Researcher: The target is thioredoxin: MKVEILGTGCPKCKKTYENAEKAIKELGIEAELVKVYDSIEIAKRGVFETPALAIDGEIKIAGRVPSVEEIKELLGGKK

The starting nanobody, numbered sequentially along its chain, is: EVQLVESGGGLVQAGGSLRLSCAASGFTFDVYSDTWYRQAPGKEREWVAAIFYNGSTYYADSVKGRFTISRDNSKNTVYLQMNSLKPEDTAVYYCNVKLRDSNGYVYDYWGQGTQVTVSS

The predicted pose of the binder on its target:
Amino acid sequence: MKVEILGTGCPKCKKTYENAEKAIKELGIEAELVKVYDSIEIAKRGVFETPALAIDGEIKIAGRVPSVEEIKELLGGKK
Amino acid sequence: EVQLVESGGGLVQAGGSLRLSCAASGFTFDVYSDTWYRQAPGKEREWVAAIFYNGSTYYADSVKGRFTISRDNSKNTVYLQMNSLKPEDTAVYYCNVKLRDSNGYVYDYWGQGTQVTVSS
């Protein structure tokens, strides 16, 4: 499972990364957590507004900071 | 039910033009972005162009100056005008539509693909 935080390093992007890190730990799952900084690469993903969160290559949220609980629901898949 | 219908592909001689269409229907959320990708046989899928809800457009370097992406909001249809076509543009072209709800959740929809073949 791969979790990507799309953003240019702003405070909201850092918070999103922290929330994703917490969600992964709280679920006890193995996931690769990475940052995507490059604005062209972000645009190629169909994202204009950051922060954005992607799971296994699919954009799930764009333009706001998701809560830890929201990310846990997304990582749980079927919940 | 969201549906995407791609059209406009075909066979064209090098230097010619085609206009691809991606018509979207059956949704209640705002259209966030429309993106074209292409994939040639034996190659990885390549990003081509994107248009966002605010009208911003982006192009791959390989198509800049030759392709133009546009959207008709009244028809929920995105167009990719392809001019000065080259054999290297030969591929199946895929339309991707992203919808974003009021809470910021994103939903992806893909067309089935339309073949573009450019002969020399």

Modeller: Every structure and binding outcome here comes from a prediction model, not from measurement.

Researcher: Thr35, in the binder's CDR1, only grazes the target's Gly46. Does T35A tend to improve or spoil predicted binding?

Modeller: It seems to do neither, so the starting design remains the parent. Ala35 makes no lasting contact with the target, which suggests that threonine's hydroxyl and methyl contribute little.

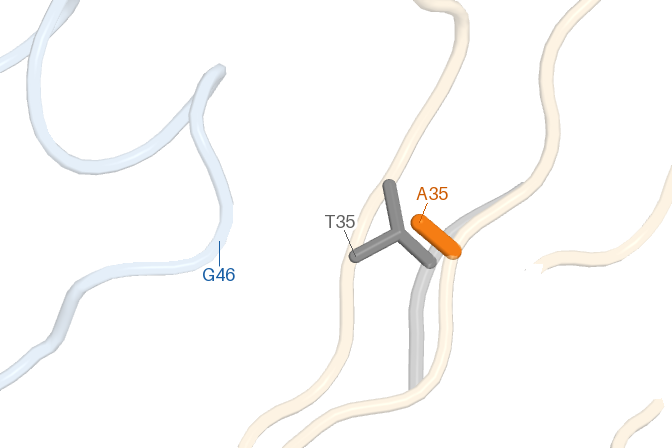
T35A near the target's Gly46, with the old side chain gray, the new one orange and target residues blue. Throughout, dashed lines are the polar contacts of just the one model drawn; some don't hold up in repeat predictions, and the text doesn't count them.

Researcher: Tyr105 in CDR3 rests on the target's Ile61 and Leu74 and hydrogen-bonds to its Glu70. Is binding preserved, improved or reduced following Y105F?

Modeller: Preserved, in the prediction, and the parent stays. Phe105 gives up the hydrogen bond but still covers both hydrophobic residues. The ring probably matters more than the hydroxyl.

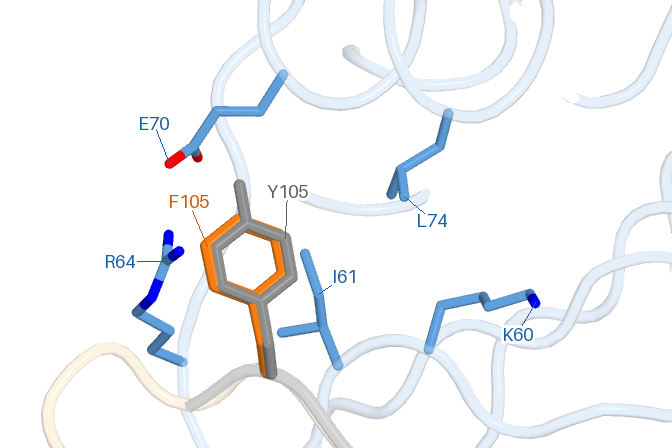
Y105F with the target's Ile61, Glu70 and Leu74.

Researcher: Tyr53 in CDR2 lies against the target's Glu49 and hydrogen-bonds to it. How does Y53W change binding?

Modeller: It leaves modelled binding about as is, and isn't kept. Trp53 still leans on Glu49 without the hydrogen bond, so that bond looks dispensable, and the larger ring brings no evident gain.

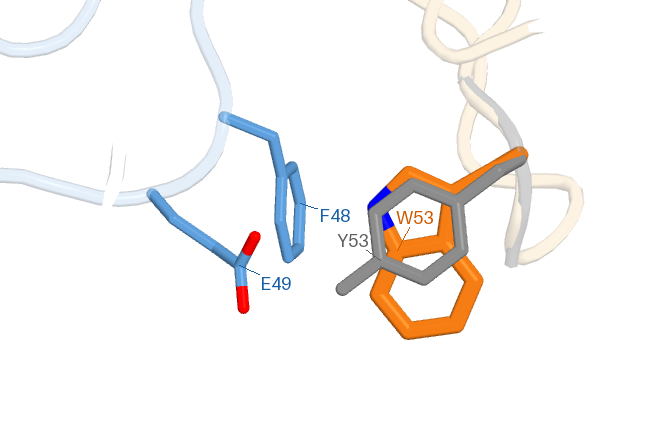
Y53W beside the target's Phe48 and Glu49.

Researcher: Tyr58, also in CDR2, packs against Ala43 in a target helix. Suppose Y58I were introduced. What would happen?

Modeller: Predicted binding improves, and this variant becomes the parent. Ile58 keeps the Ala43 contact, while the binder's Tyr32 gains one with the target's Ala62. A compact hydrophobic side chain may fit better against the small alanine, letting the binder settle differently.

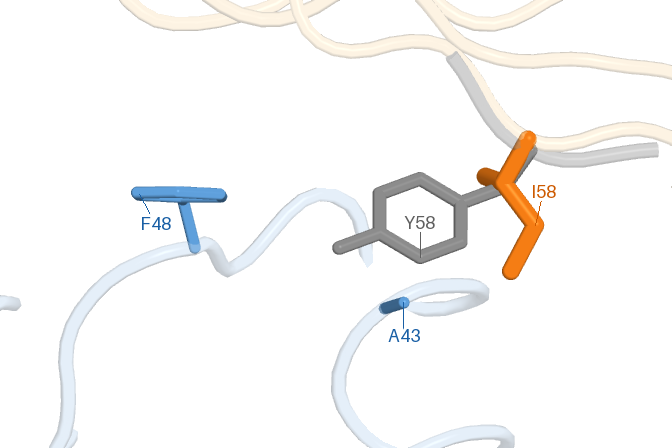
Y58I with the target's Ala43 and Phe48.

Researcher: The binder's Phe52 touches the target's Ala43, Gly46, Val47 and Phe48. With F52L, would you call the result a stronger or weaker binder?

Modeller: Stronger, as predicted, so Leu52 is carried forward with Ile58. It touches the same residues except Val47. Elsewhere, the binder's Tyr32 stops packing against the target's Phe48, and its Tyr53 loses hold of the target's Glu49. Those losses don't explain the gain, though leucine may simply fit more comfortably.

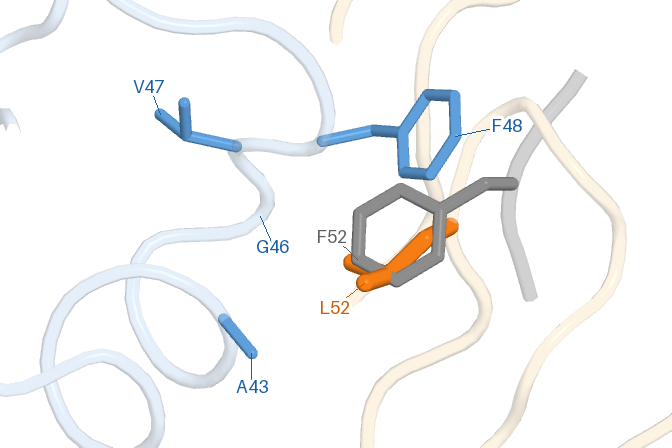
F52L among the target's Ala43, Gly46, Val47 and Phe48.

Researcher: In this parent, the binder's Thr35 brushes the target's Lys44 and Gly46. Does T35V tend to help or hurt?

Modeller: Neither, by the prediction, and threonine stays. Val35 skims those residues and the target's Arg45. Valine is nearly threonine's size, so it probably reaches no closer.

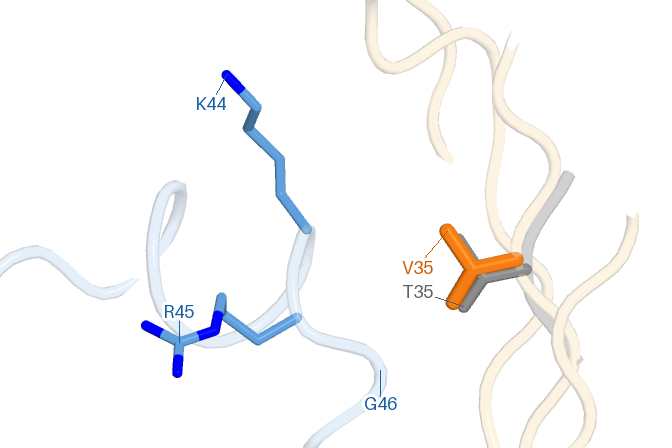
T35V near the target's Lys44, Arg45 and Gly46.

Researcher: Ser33 in CDR1 sits against the target's Gly46 and hydrogen-bonds to its backbone. Is binding preserved, improved or reduced after S33H?

Modeller: Greatly reduced in the prediction, so the replacement is dropped. The binder has no reliable placement on the target, leaving no new contacts to read. Glycine allows a very close approach, and a histidine ring probably cannot fit where serine does.

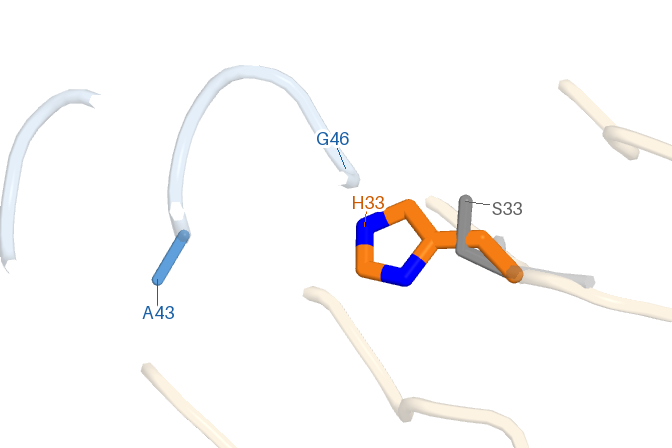
S33H with the target's Ala43 and Gly46.

Researcher: Lys98 in CDR3 lies against the target's Ile59. What does K98T do to binding?

Modeller: It sharply erodes predicted binding, and lysine stays. Thr98 has no steady contact with the target. It may be too short to span the gap, or its branching may disturb CDR3. The lost contact alone hardly explains so large a drop.

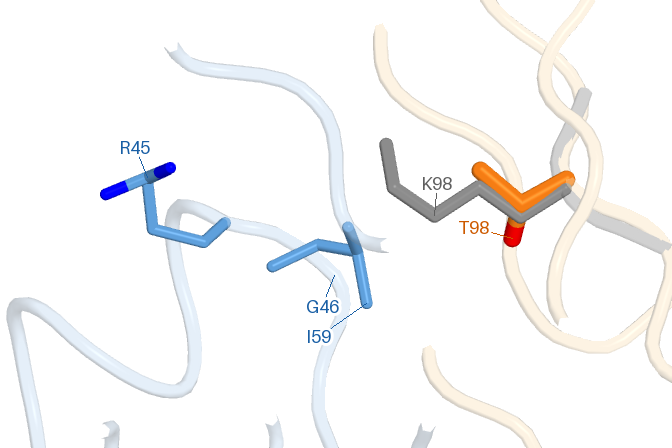
K98T near the target's Arg45, Gly46 and Ile59.

Researcher: The binder's Tyr32 packs against the target's Val47 and Ala62 and hydrogen-bonds to the backbone of Phe48 and Glu49. The binder's Gly104 shares a backbone hydrogen bond with that same Ala62. Suppose Y32H and G104D were introduced together?

Modeller: Binding is predicted to weaken, so the parent stands. His32 touches Val47 and Phe48 and keeps the bond to Phe48, but loses Ala62 and Glu49. Asp104 keeps the backbone bond and adds packing and a salt bridge with the target's Arg64, while the binder's Lys98 gains contact with the target's Gly46. Losing tyrosine's reach is the likelier cost, but neither replacement is isolated.

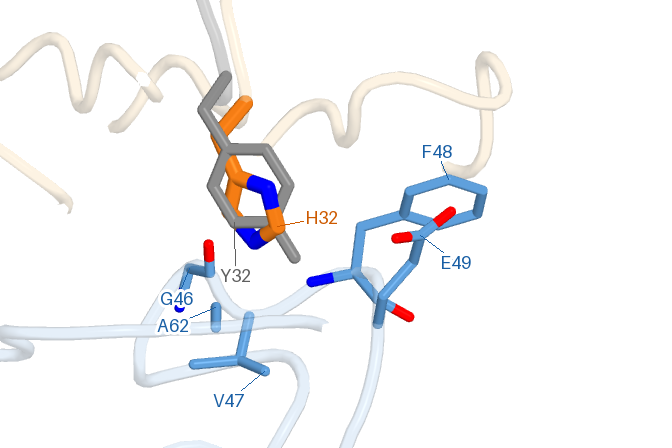
Y32H with the target's Gly46, Val47, Phe48, Glu49 and Ala62.

Researcher: Take the binder's Gly104 alone, with its backbone bond to the target's Ala62. Would G104P make a stronger or weaker binder?

Modeller: Far weaker, by the prediction, and it is discarded. No dependable binding arrangement emerges. Proline lacks an amide hydrogen and restricts the backbone, either of which could disrupt the pairing with the target's strand.

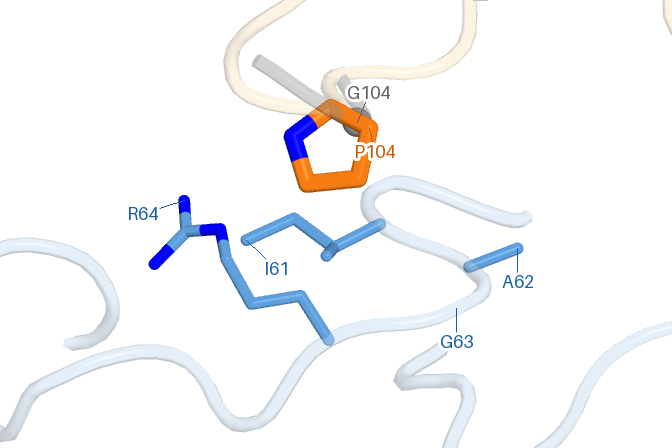
G104P beside the target's Ile61, Ala62, Gly63 and Arg64.

Researcher: The binder's Tyr32 spans the target's Val47 to Glu49 and Ala62, and its Gly104 pairs with Ala62. Do Y32R and G104Q together tend to improve or spoil binding?

Modeller: They spoil predicted binding, and neither is kept. Arg32 holds no steady contact with the target, whereas Gln104 retains the backbone bond and rests against the target's Arg64. Again suspicion falls on removing tyrosine, whose rigid ring may position its hydrogen bonds as flexible arginine cannot, but the pair leaves that unproven.

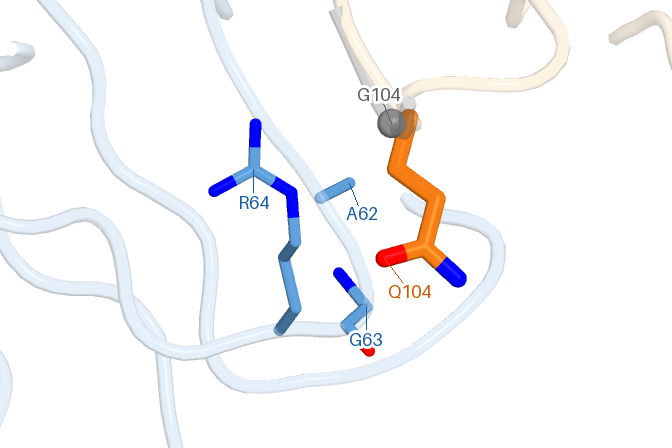
G104Q with the target's Ala62, Gly63 and Arg64.

Researcher: The binder's Tyr105 still contacts the target's Ile61, Leu74 and Glu70. Is binding preserved, improved or reduced following Y105H?

Modeller: Modelled binding is reduced, so tyrosine stays. His105 keeps only Ile61. Since phenylalanine does without the Glu70 bond, the likely cost is that a smaller, more polar ring covers the hydrophobic patch poorly and misses Leu74.

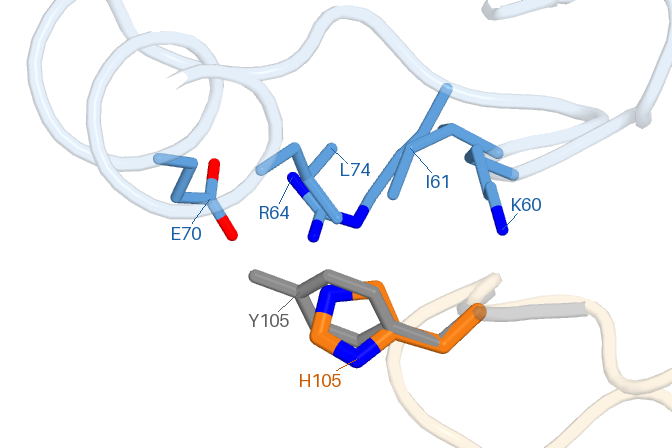
Y105H with the target's Ile61, Glu70 and Leu74.

Researcher: In CDR1, Tyr32 grips the target's Val47 to Glu49 and Ala62, while Thr35 grazes the target's Lys44 and Gly46. How do Y32N and T35W together change binding?

Modeller: They severely erode predicted binding, with no trustworthy pose, and the parent is unchanged. Asparagine may be too short to stand in for tyrosine, tryptophan may be too bulky for its space, or both.

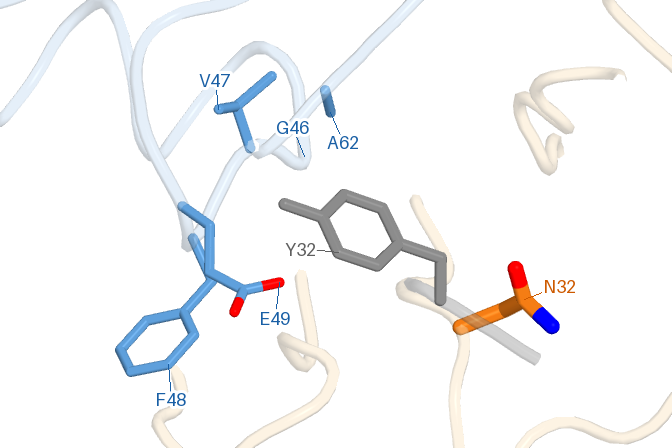
Y32N laid onto the parent's pose, with the target's Gly46, Val47, Phe48, Glu49 and Ala62.

Researcher: The binder's Thr35 has that light touch on the target's Lys44 and Gly46, and its Tyr53 now rests on the target's Phe48. Suppose T35V and Y53F were introduced?

Modeller: Little change is expected, and neither is adopted. Val35 again just brushes the target's Lys44 to Gly46, and Phe53 keeps the ring contact with Phe48. Both removed hydroxyls appear to contribute little.

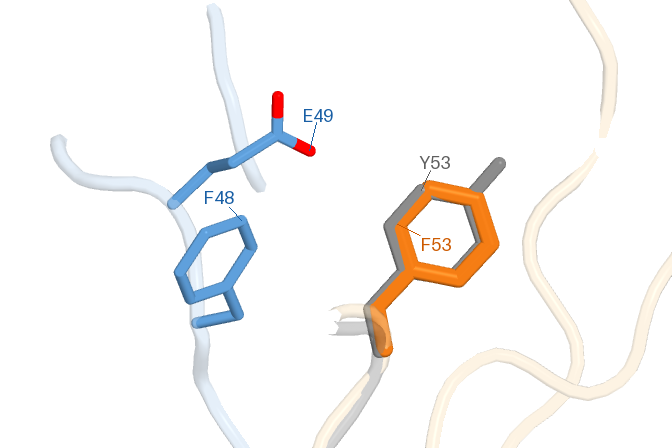
Y53F beside the target's Phe48 and Glu49.

Researcher: Starting again from the binder's Thr35, barely reaching the target's Lys44 and Gly46, and its Gly104, bonded to the target's Ala62, would T35I with G104D be stronger or weaker?

Modeller: Stronger in the prediction, and both enter the parent. Ile35 packs properly against the target's Arg45 and Gly46, probably because it extends beyond valine. Asp104 keeps the backbone bond, lies against the target's Arg64 and forms a salt bridge with it. The binder's Lys98 loses its contact with the target's Ile59, so that contact seems inessential. Either replacement could account for the gain, and aspartate's presence here adds to the suspicion that Y32H causes the drop in its earlier pairing.

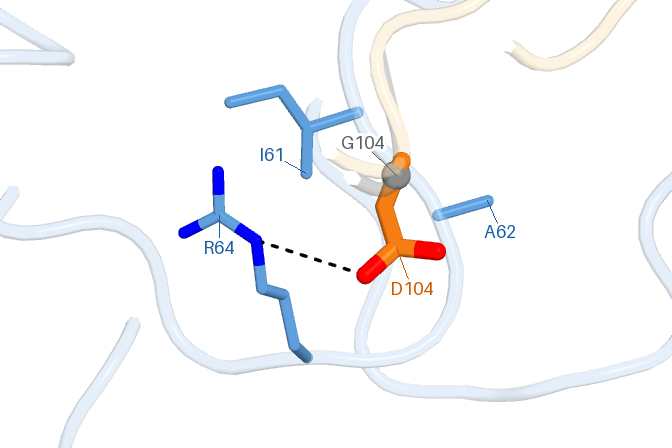
G104D with the target's Ile61, Ala62 and Arg64.

Researcher: The binder's Asn103 makes a backbone hydrogen bond to the target's Arg64. Its neighbour Asp104 has the salt bridge and packing there, plus the Ala62 bond. Do N103D and D104Y together tend to improve or spoil binding?

Modeller: They improve predicted binding, and this variant becomes the parent. Both backbone bonds survive. Tyr104 gives up the salt bridge but spreads across the target's Ala62, Gly63 and Arg64. Broader packing may outweigh an exposed charge pair. Asp103 also keeps a negative charge nearby, though it shows no salt bridge, and the credit can't be divided.

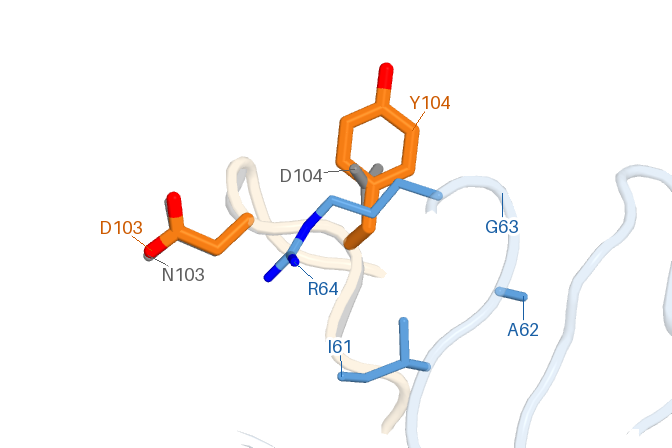
N103D and D104Y with the target's Ile61, Ala62, Gly63 and Arg64.

Researcher: The binder's Tyr105 now packs against the target's Ile61, Leu74 and Lys79, and still bonds to Glu70. Is binding preserved, improved or reduced following Y105E?

Modeller: Greatly reduced, as modelled, and tyrosine is retained. The binder finds no convincing position on the target. Glutamate would put a charge on a hydrophobic patch, close to the like-charged Glu70, which plausibly makes it more damaging than histidine.

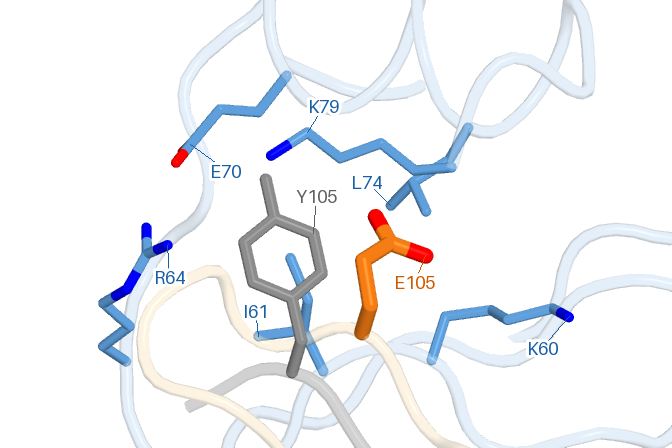
Y105E laid onto the parent's pose, with the target's Ile61, Glu70, Leu74 and Lys79.

Researcher: Which design comes out best overall?

Modeller: The one carrying T35I, F52L, Y58I, N103D and G104Y relative to the start. It is predicted to bind far better, with a confidently modelled interface. Its sequence is: EVQLVESGGGLVQAGGSLRLSCAASGFTFDVYSDIWYRQAPGKEREWVAAILYNGSTIYADSVKGRFTISRDNSKNTVYLQMNSLKPEDTAVYYCNVKLRDSDYYVYDYWGQGTQVTVSS

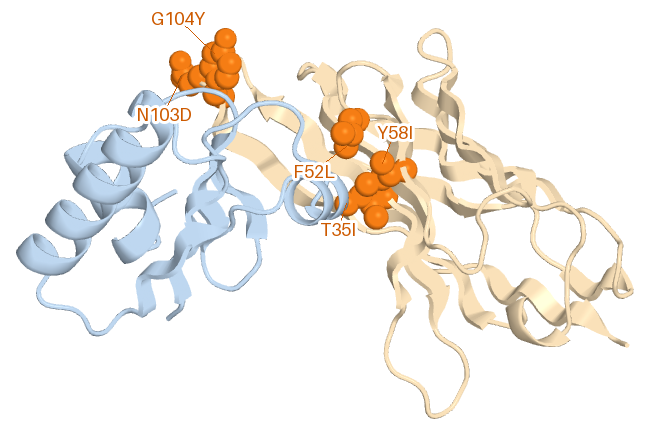
The final complex, with the target pale blue, the binder pale orange and side chains that differ from the start as orange spheres.

Researcher: What does this target want from a binder?

Modeller: The predictions favor close contact with two regions. Along the target's Ala43 to Glu49, they favor medium-sized hydrophobic side chains: leucine at binder position 52, isoleucine at 58 and, less certainly, isoleucine at 35. Small Ser33 suits the close approach to the target's Gly46. The binder's Tyr32 links this region to the target's Ala62, and every variant lacking it fares worse, though always alongside another replacement. Binder position 53 tolerates each aromatic tried.

Along the target's Ile59 to Arg64, they favor backbone hydrogen bonds from binder positions 103, 104 and 106. Tyrosine at 104, paired with aspartate at 103, does best, and position 105 wants a tyrosine or phenylalanine ring over the target's Ile61 and Leu74. The binder's Arg100 forms a salt bridge with the target's Glu49, and its Asp108 sits near the target's like-charged Glu58, but neither is varied.

In the binder, the predictions argue against bulk at 33, threonine in place of Lys98, proline at 104, and a small polar ring or negative charge at 105.